Q: The target is a cyanobacterial (Cyanophyceae) catechol 2,3-dioxygenase or other lactoylglutathione lyase family enzyme, possibly a single domain: MKFGHTVIWVDDVVKTVEFYEKAFGLVRRTLLDKGQSIWAEIETGNTTLAFSSSSEAQKLFPGGFHPNDLTQPPPLIQISFITPDVGSAYMRAIGAGAKTLDAPKTQPGGQTIARVRDPNGVLVSLVSG

The starting minibinder is: SELDRLSDEEVMRYVRKIIAFFEKHLRENPDESEDVRIVAAAFKEYFEKRPKPARTILRYFLMGFKRNYPEIYEKLRRVLGQ

Computed backbone of the complex, before any changes:
């Protein structure tokens, strides 16, 4: 068994992909416009980060769900990107519209970590390799 | 872009003006949001200790700051001579 991809449901898939391209320098791999719903994939190396329209989540989960919403506390799931320059990545993410949580700080052992929330309220960490 | 035409020294003067603006703004607005405080502190830490200005990062920062904090950005723009 292999870890394939993570799917995050968002209201505006295209704007979310544009954010990830601008904030983190990532490249879209797939964007499938089905009219009322959109599926997108971002190339992240060995795994895939995917986004799907919230309209599909409503069909898949008729019992309900907590939508991704920046005005609410984040869900306890975090995406982490590894970068050799956490400071530059953090400043770039802020420039693309990310909300700050933790400015870059070097931990015991030498690893540098920063945290932001994307426009949908998703937790994103930036970590030195 | 305009930043690319400036010398490293001229860009660093711009950076120091931005840092001074944030320090003044935060003194004058003790109720300012935690987000603005964190962003101002991160800007100073990132740019103050670099031997050369990161022009691309400065441009991204200013674009995002304008988007997220448009009223504060207008005050900043006036200090920068715009």
């Amino acid at each position: 068994m292999k870890f394939g991809h993570t799917v995050i449901w968002v209201d505006d898939v295209v704007k979310t992909v544009e954010f990830y391209e601008k904030a983190f320098g990532l490249v879209r791999r797939t964007l499938l416009d089905k009219g009322q719903s959109i599926w997108a994939e971002i190339e992240t190396g060995n795994t895939t980060l995917a986004f799907s329209s919230s309209s599909e989540a409503q069909k898949l989960f008729p019992g309900g769900f907590h939508p991704n919403d920046l005005t609410q506390p984040p869900p306890l799931i975090q995406i982490s990107f590894i970068t050799p320059d956490v400071g530059s990545a953090y400043m770039r993410a802020i420039g693309a519209g990310a909300k700050t949580l933790d400015a870059p700080k070097t931990q015991p052992g030498g690893q540098t970590i920063a945290r932001v929330r994307d426009p949908n309220g998703v937790l994103v960490s930036l970590v030195s390799g | 872009s305009e930043l690319d035409r400036l010398s490293d020294e001229e860009v660093m003067r711009y950076v120091r003006k931005i840092i001074a603006f944030f320090e003044k703004h935060l003194r004058e607005n003790p109720d300012e949001s935690e987000d603005v405080r964190i962003v101002a502190a991160a800007f100073k830490e990132y740019f103050e200790k670099r031997p050369k200005p990161a022009r691309t990062i400065l441009r991204y920062f200013l674009m995002g700051f304008k988007r997220n904090y448009p009223e504060i950005y207008e005050k900043l723009r006036r200090v920068l001579g715009q």

A: Every structure and binding effect described here is computed, not measured.

Q: What does the binder change I38→L do?

A: It is predicted to be harmful. I38, in helix 2, rests against target T100 and A103, whereas leucine yields no reliable binding pose. Its different branching may suit that surface less well.

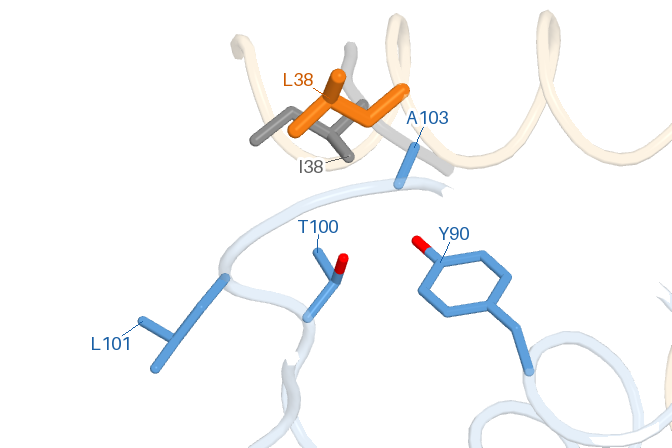
I38→L near target Y90, T100, L101 and A103, with the old side chain gray, the new one orange and the target's residues blue. In every panel, a dashed line is a polar contact in that particular model; some don't hold up in repeat predictions, and the text doesn't count them.

Q: And D35→E, in the same helix?

A: The prediction is neutral. D35 forms a salt bridge with target K99 and touches T100. The longer glutamate keeps only the T100 contact, suggesting that the bridge is dispensable.

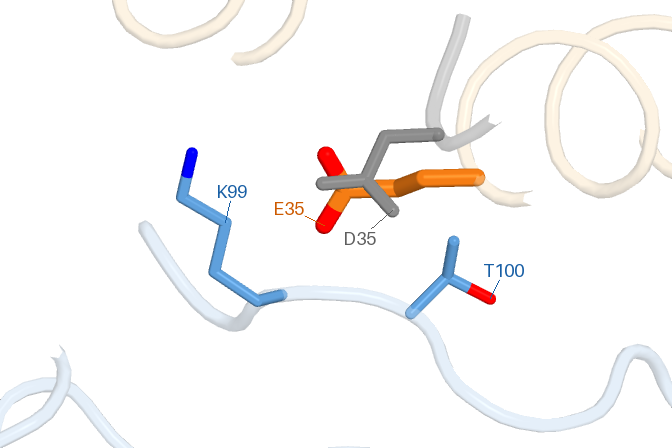
D35→E beside target K99 and T100.

Q: What about D35→E/R50→N/P53→G?

A: Together they are predicted to be harmless. E35 only grazes target K99 and T100, and loop residue 50 loses its salt bridge to target D85. Neither proline nor glycine at 53 holds a steady contact, while binder R67 gains one with target G97.

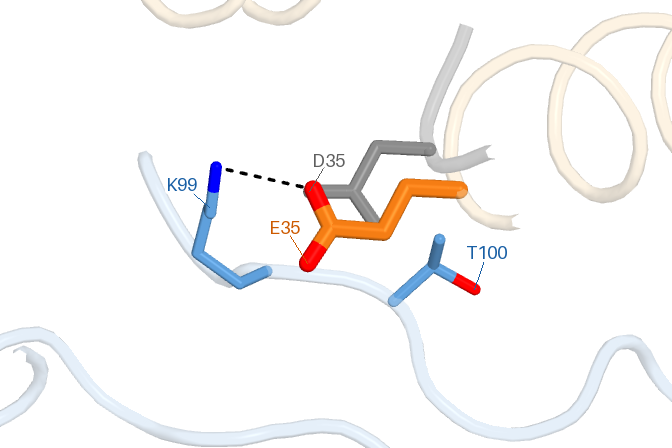
D35→E with target K99 and T100.

Q: How does R50→L fare?

A: It is predicted to be harmful, leaving no dependable pose. Losing the bridge to target D85 is unlikely to be the whole reason, since the asparagine variant lost it too. This loop position may prefer a polar side chain.

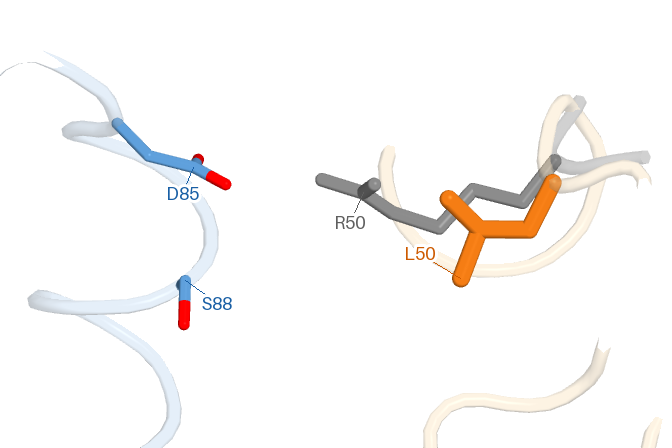
R50→L near target D85 and S88.

Q: What happens with I38→Q?

A: No real difference is predicted. Glutamine still lies against target T100, and hydrogen-bonds to it and to the backbone of target L101 and A103. Polar bonds apparently can substitute for isoleucine's nonpolar fit. The starting design remains the parent.

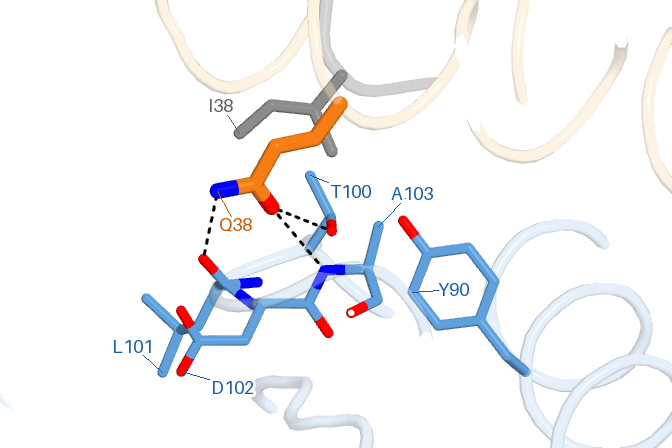
I38→Q among target Y90, T100, L101, D102 and A103.

Q: And N68→Q, in helix 3?

A: This is predicted to be helpful, and it becomes the parent. Asparagine only brushes target I94, G97 and A98. Glutamine, one carbon longer, hydrogen-bonds to the backbone of I94 and A98, so the extra reach probably matters.

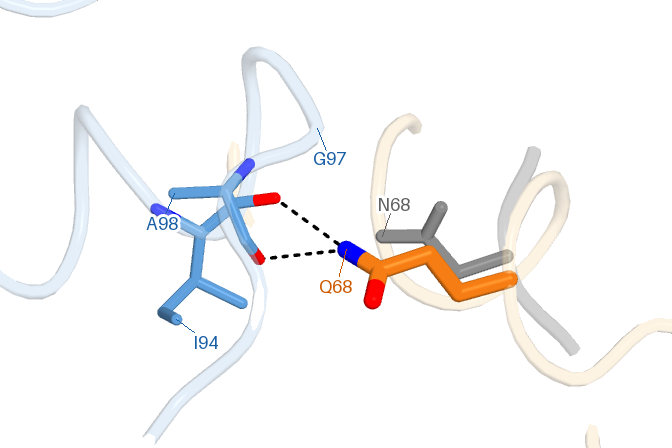
N68→Q beside target I94, G97 and A98.

Q: What does I38→L do in this parent?

A: The prediction is harmful. Leucine touches target T100 but gives up isoleucine's contact with A103, consistent with a poorer shape match.

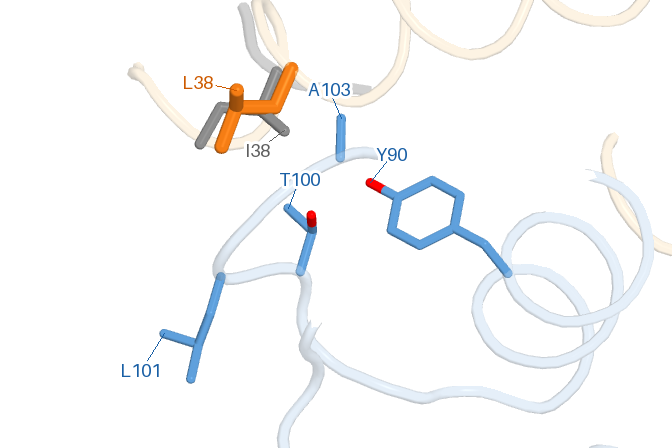
I38→L facing target Y90, T100, L101 and A103.

Q: And D35→E here?

A: It is predicted to be harmless, and the parent stays. In this parent D35 touches only target T100; glutamate instead lies against K99 and forms a salt bridge. Gaining that bridge seems to matter as little as losing it.

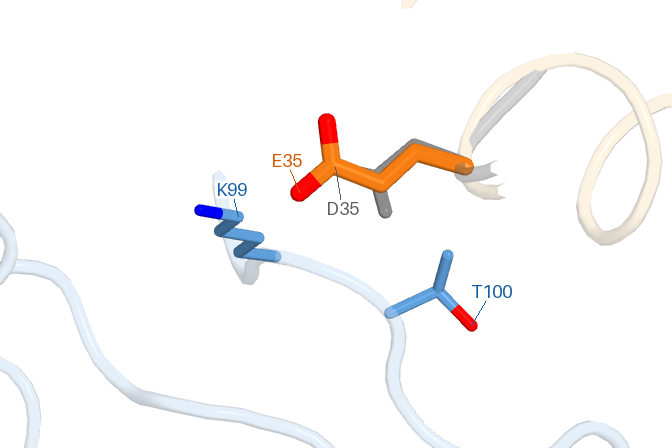
D35→E next to target K99 and T100.

Q: What comes of F61→L?

A: This helix 3 change is predicted to be helpful and is carried forward. Phenylalanine contacts target M91, while leucine reaches both M91 and I94. It may fit this hydrophobic patch better, although binder A42 loses target Y90 and binder F43 loses M91.

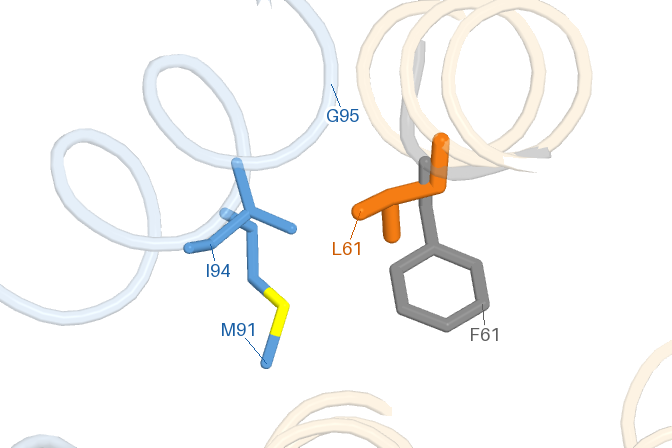
F61→L by target M91, I94 and G95.

Q: What about P53→N, in the loop?

A: The prediction is helpful, so it joins the parent. Proline has no steady contact, and asparagine merely skims target D85. Elsewhere, binder I38, A42 and Y60 gain contacts with target A103, Y90 and M91, respectively. Meanwhile binder Y46 loses its hydrogen bond to target S88, R50 its bridge to D85, and L61 its contact with I94. The benefit may be indirect, through a loop shape that reseats the helices.

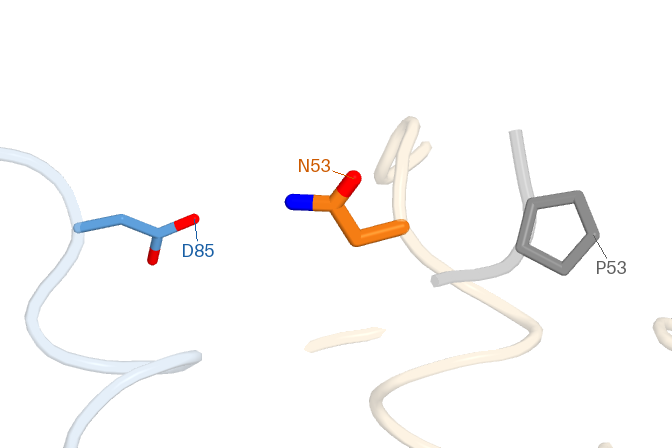
P53→N near target D85, with the old binder laid onto the new pose.

Q: How does I38→M/F43→M/Y60→F do?

A: The combination is predicted to be harmful. M38 spreads along target T100 to A103, and M43 settles onto target M91. Residue 60 keeps target R92 but trades M91 for K22. Binder Y46 regains its bond to target S88, yet M63 loses target G95, R67 loses A96, and Q68 loses its bond to A98. Helix 3's losses may outweigh helix 2's gains, though no single change can be blamed.

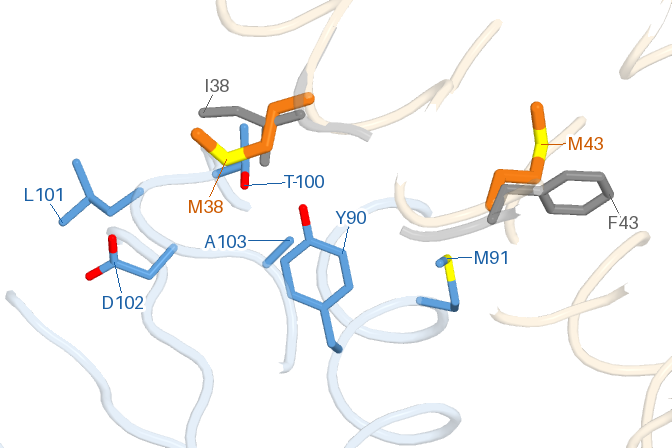
I38→M and F43→M with target Y90, M91 and T100 through A103.

Q: And N53→V?

A: It is predicted to be very harmful, with no credible pose. The faint contact between asparagine and target D85 hardly explains that. Valine, branched close to the backbone, may disfavor a loop shape that proline, glycine and asparagine all permit.

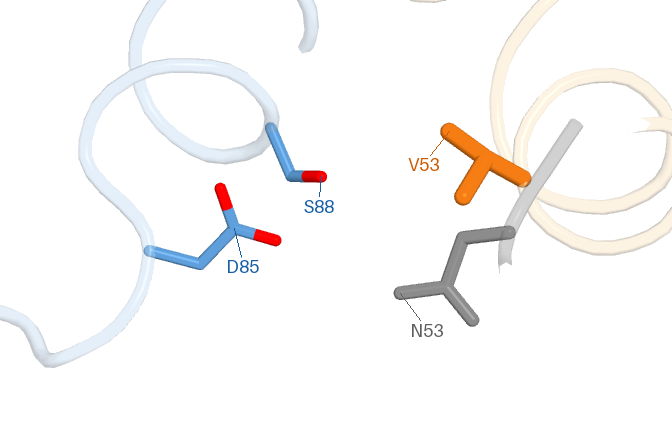
N53→V near target D85 and S88.

Q: What does L61→I do?

A: The prediction is strongly harmful. Isoleucine keeps target M91 and adds I94, while binder F43 gains M91 and Y46 bonds to S88. However, binder Y60, M63 and R67 lose target M91, G95 and A96, respectively. Branching near the backbone, absent in both leucine and phenylalanine, may shift how helix 3 sits.

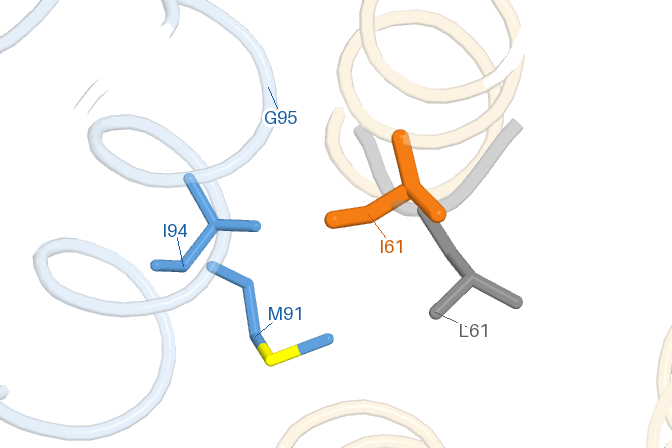
L61→I against target M91, I94 and G95.

Q: What about R67→S, further along that helix?

A: It is predicted to be harmless, and the parent is unchanged. Arginine rests on target A96 and serine makes no lasting contact, so that interaction appears to contribute little.

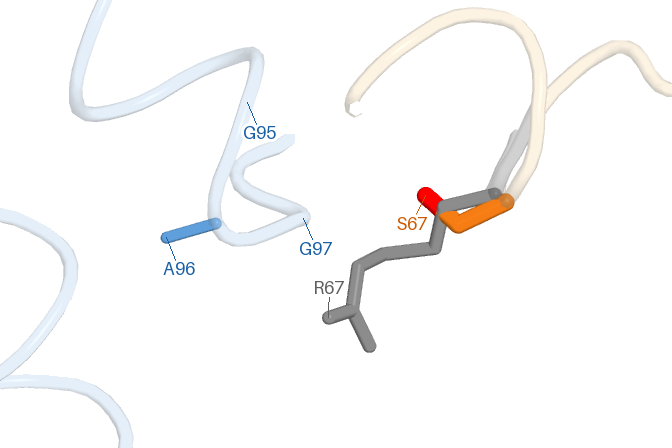
R67→S near target G95, A96 and G97.

Q: And Q68→W?

A: A very harmful effect is predicted. Tryptophan keeps target G97 and reaches L70, but loses the backbone hydrogen bonds to I94 and A98. Binder V39 also loses target I94, and R67 loses A96. A bulky ring seems a poor replacement for a well-placed amide.

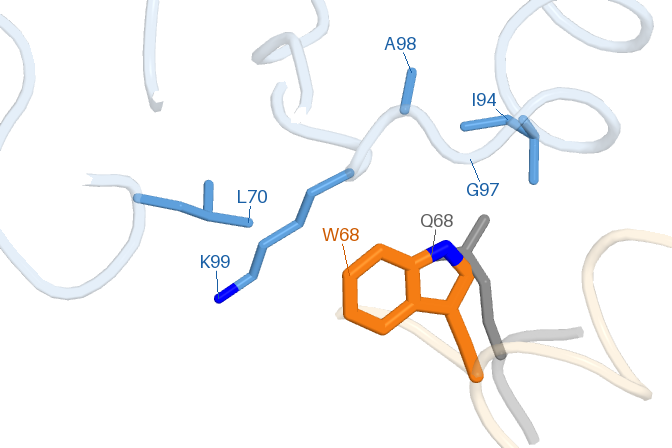
Q68→W among target L70, I94, G97, A98 and K99.

Q: How does D35→E/I57→E/Y60→N fare?

A: This set is predicted to be severely harmful. E35 touches target K99 and T100 without the salt bridge. In helix 3, residue 57 swaps packing against target S88 and M91 for a hydrogen bond to S88, and residue 60 leaves M91 and R92, just brushing G95. Binder L61 gains target I94, but V39, M63 and R67 lose I94, G95 and A96. As D35→E alone was neutral in earlier parents, the likely cause is stripping nonpolar cover from M91.

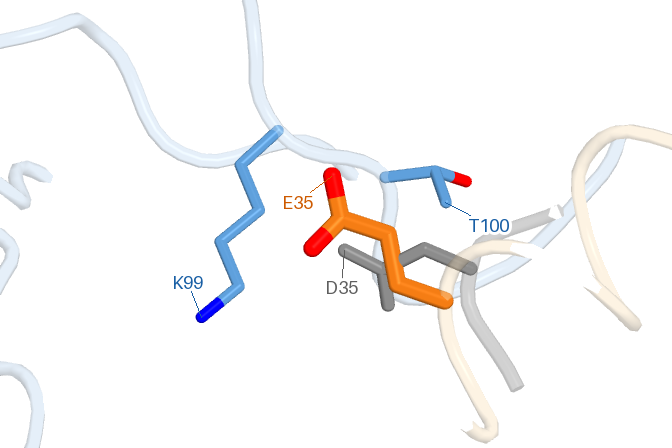
D35→E alongside target K99 and T100.

Q: What happens with Y14→K/A41→G/R67→L?

A: The set is predicted to be helpful and becomes the parent. Position 14 in helix 1 and position 41 in helix 2 have no steady target contact before or after. Residue 67 goes from resting on target A96 to lightly touching G95, A96 and G97. These contacts don't explain the gain, and no change can be credited individually.

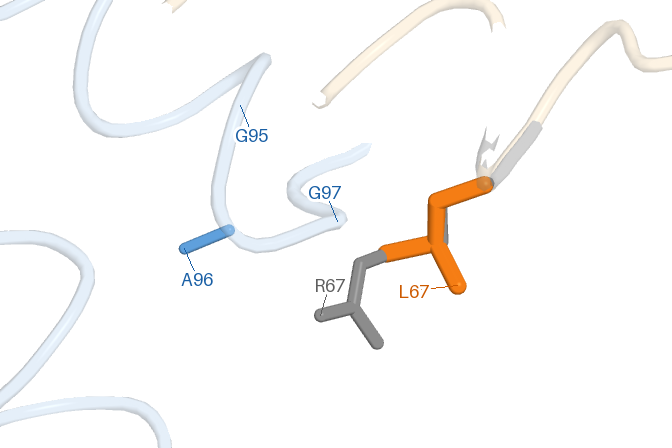
R67→L beside target G95, A96 and G97.

Q: And I38→L/V39→Y/E45→D, all in helix 2?

A: They are predicted to be very harmful, and no trustworthy pose emerges. In the parent, I38 contacts target T100 and A103, V39 contacts I94 and T100, and E45 grazes P104. Leucine at 38 was already unfavorable alone, and tyrosine may crowd valine's space, but their shares can't be separated.

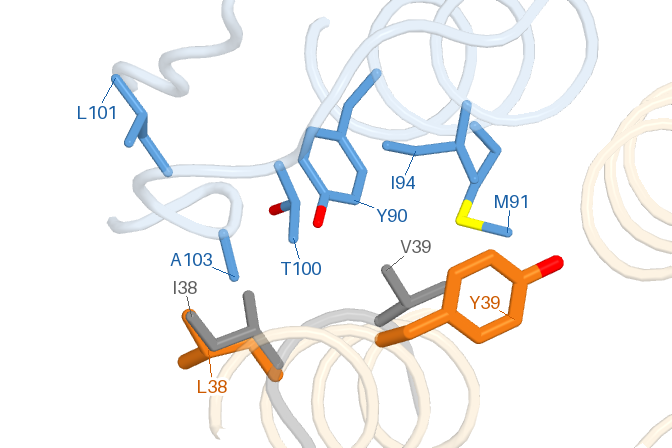
I38→L and V39→Y laid onto the parent's pose, near target Y90, M91, I94, T100, L101 and A103.

Q: What about L61→A/G64→D/Q68→E?

A: The prediction is strongly harmful, with no reliable pose. Alanine removes most of the side chain that covered target M91. Aspartate adds bulk and charge where glycine passes close to target I94 and G95. Glutamate lacks the amide hydrogens glutamine can donate to the backbone of target I94 and A98. Any of these could contribute.

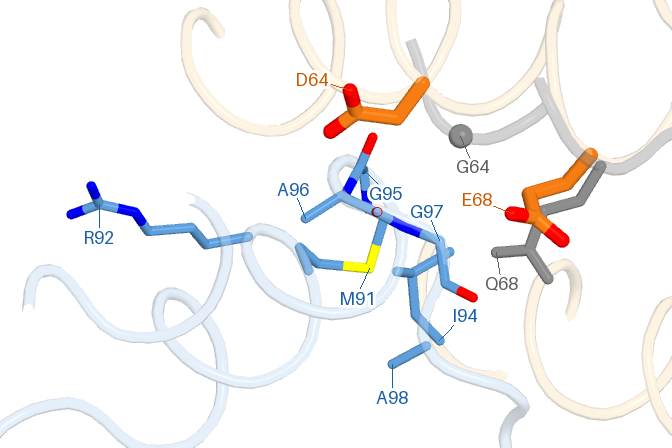
Q68→E and G64→D laid onto the parent's pose, near target M91, R92 and I94 through A98.

Q: Which design is best overall?

A: The one carrying Y14→K/A41→G/P53→N/F61→L/R67→L/N68→Q. It is predicted to bind far better than the start, with a confidently modelled interface: SELDRLSDEEVMRKVRKIIAFFEKHLRENPDESEDVRIVAGAFKEYFEKRPKNARTILRYLLMGFKLQYPEIYEKLRRVLGQ

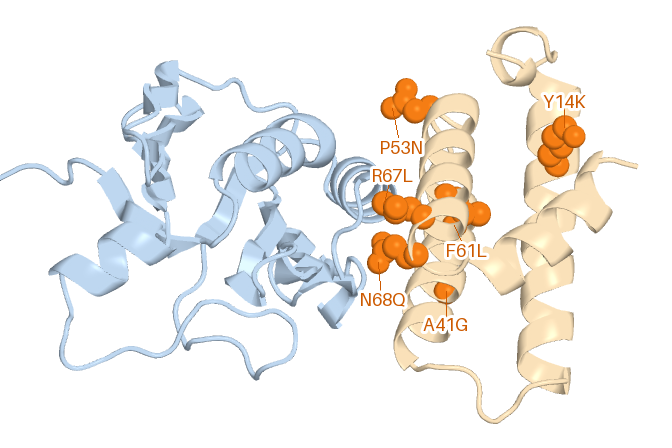
The final complex, target pale blue and binder pale orange, with side chains that differ from the start as orange spheres.

Q: What does this target want from a binder?

A: The predictions favor nonpolar cover along the target helix from G87 to A96. Binder I57, Y60 and L61 surround target M91, with leucine the best tried at 61, while A42, Y46 and M63 meet target Y90, G87 and G95. Glutamine at 68 supplies hydrogen bonds to the backbone of target I94 and A98. Binder V39 and I38 cover target I94, T100 and A103, and glutamine also serves at 38. The loop favors asparagine at 53. The salt bridges to target K99 and D85 appear optional, and position 67 is tolerant.

The predictions argue against leucine at 38 or 50, valine at 53, isoleucine at 61 and tryptophan at 68. Polar replacements at 57 and 60, and larger side chains at 39 and 64, also look risky, though that evidence comes only from combined changes.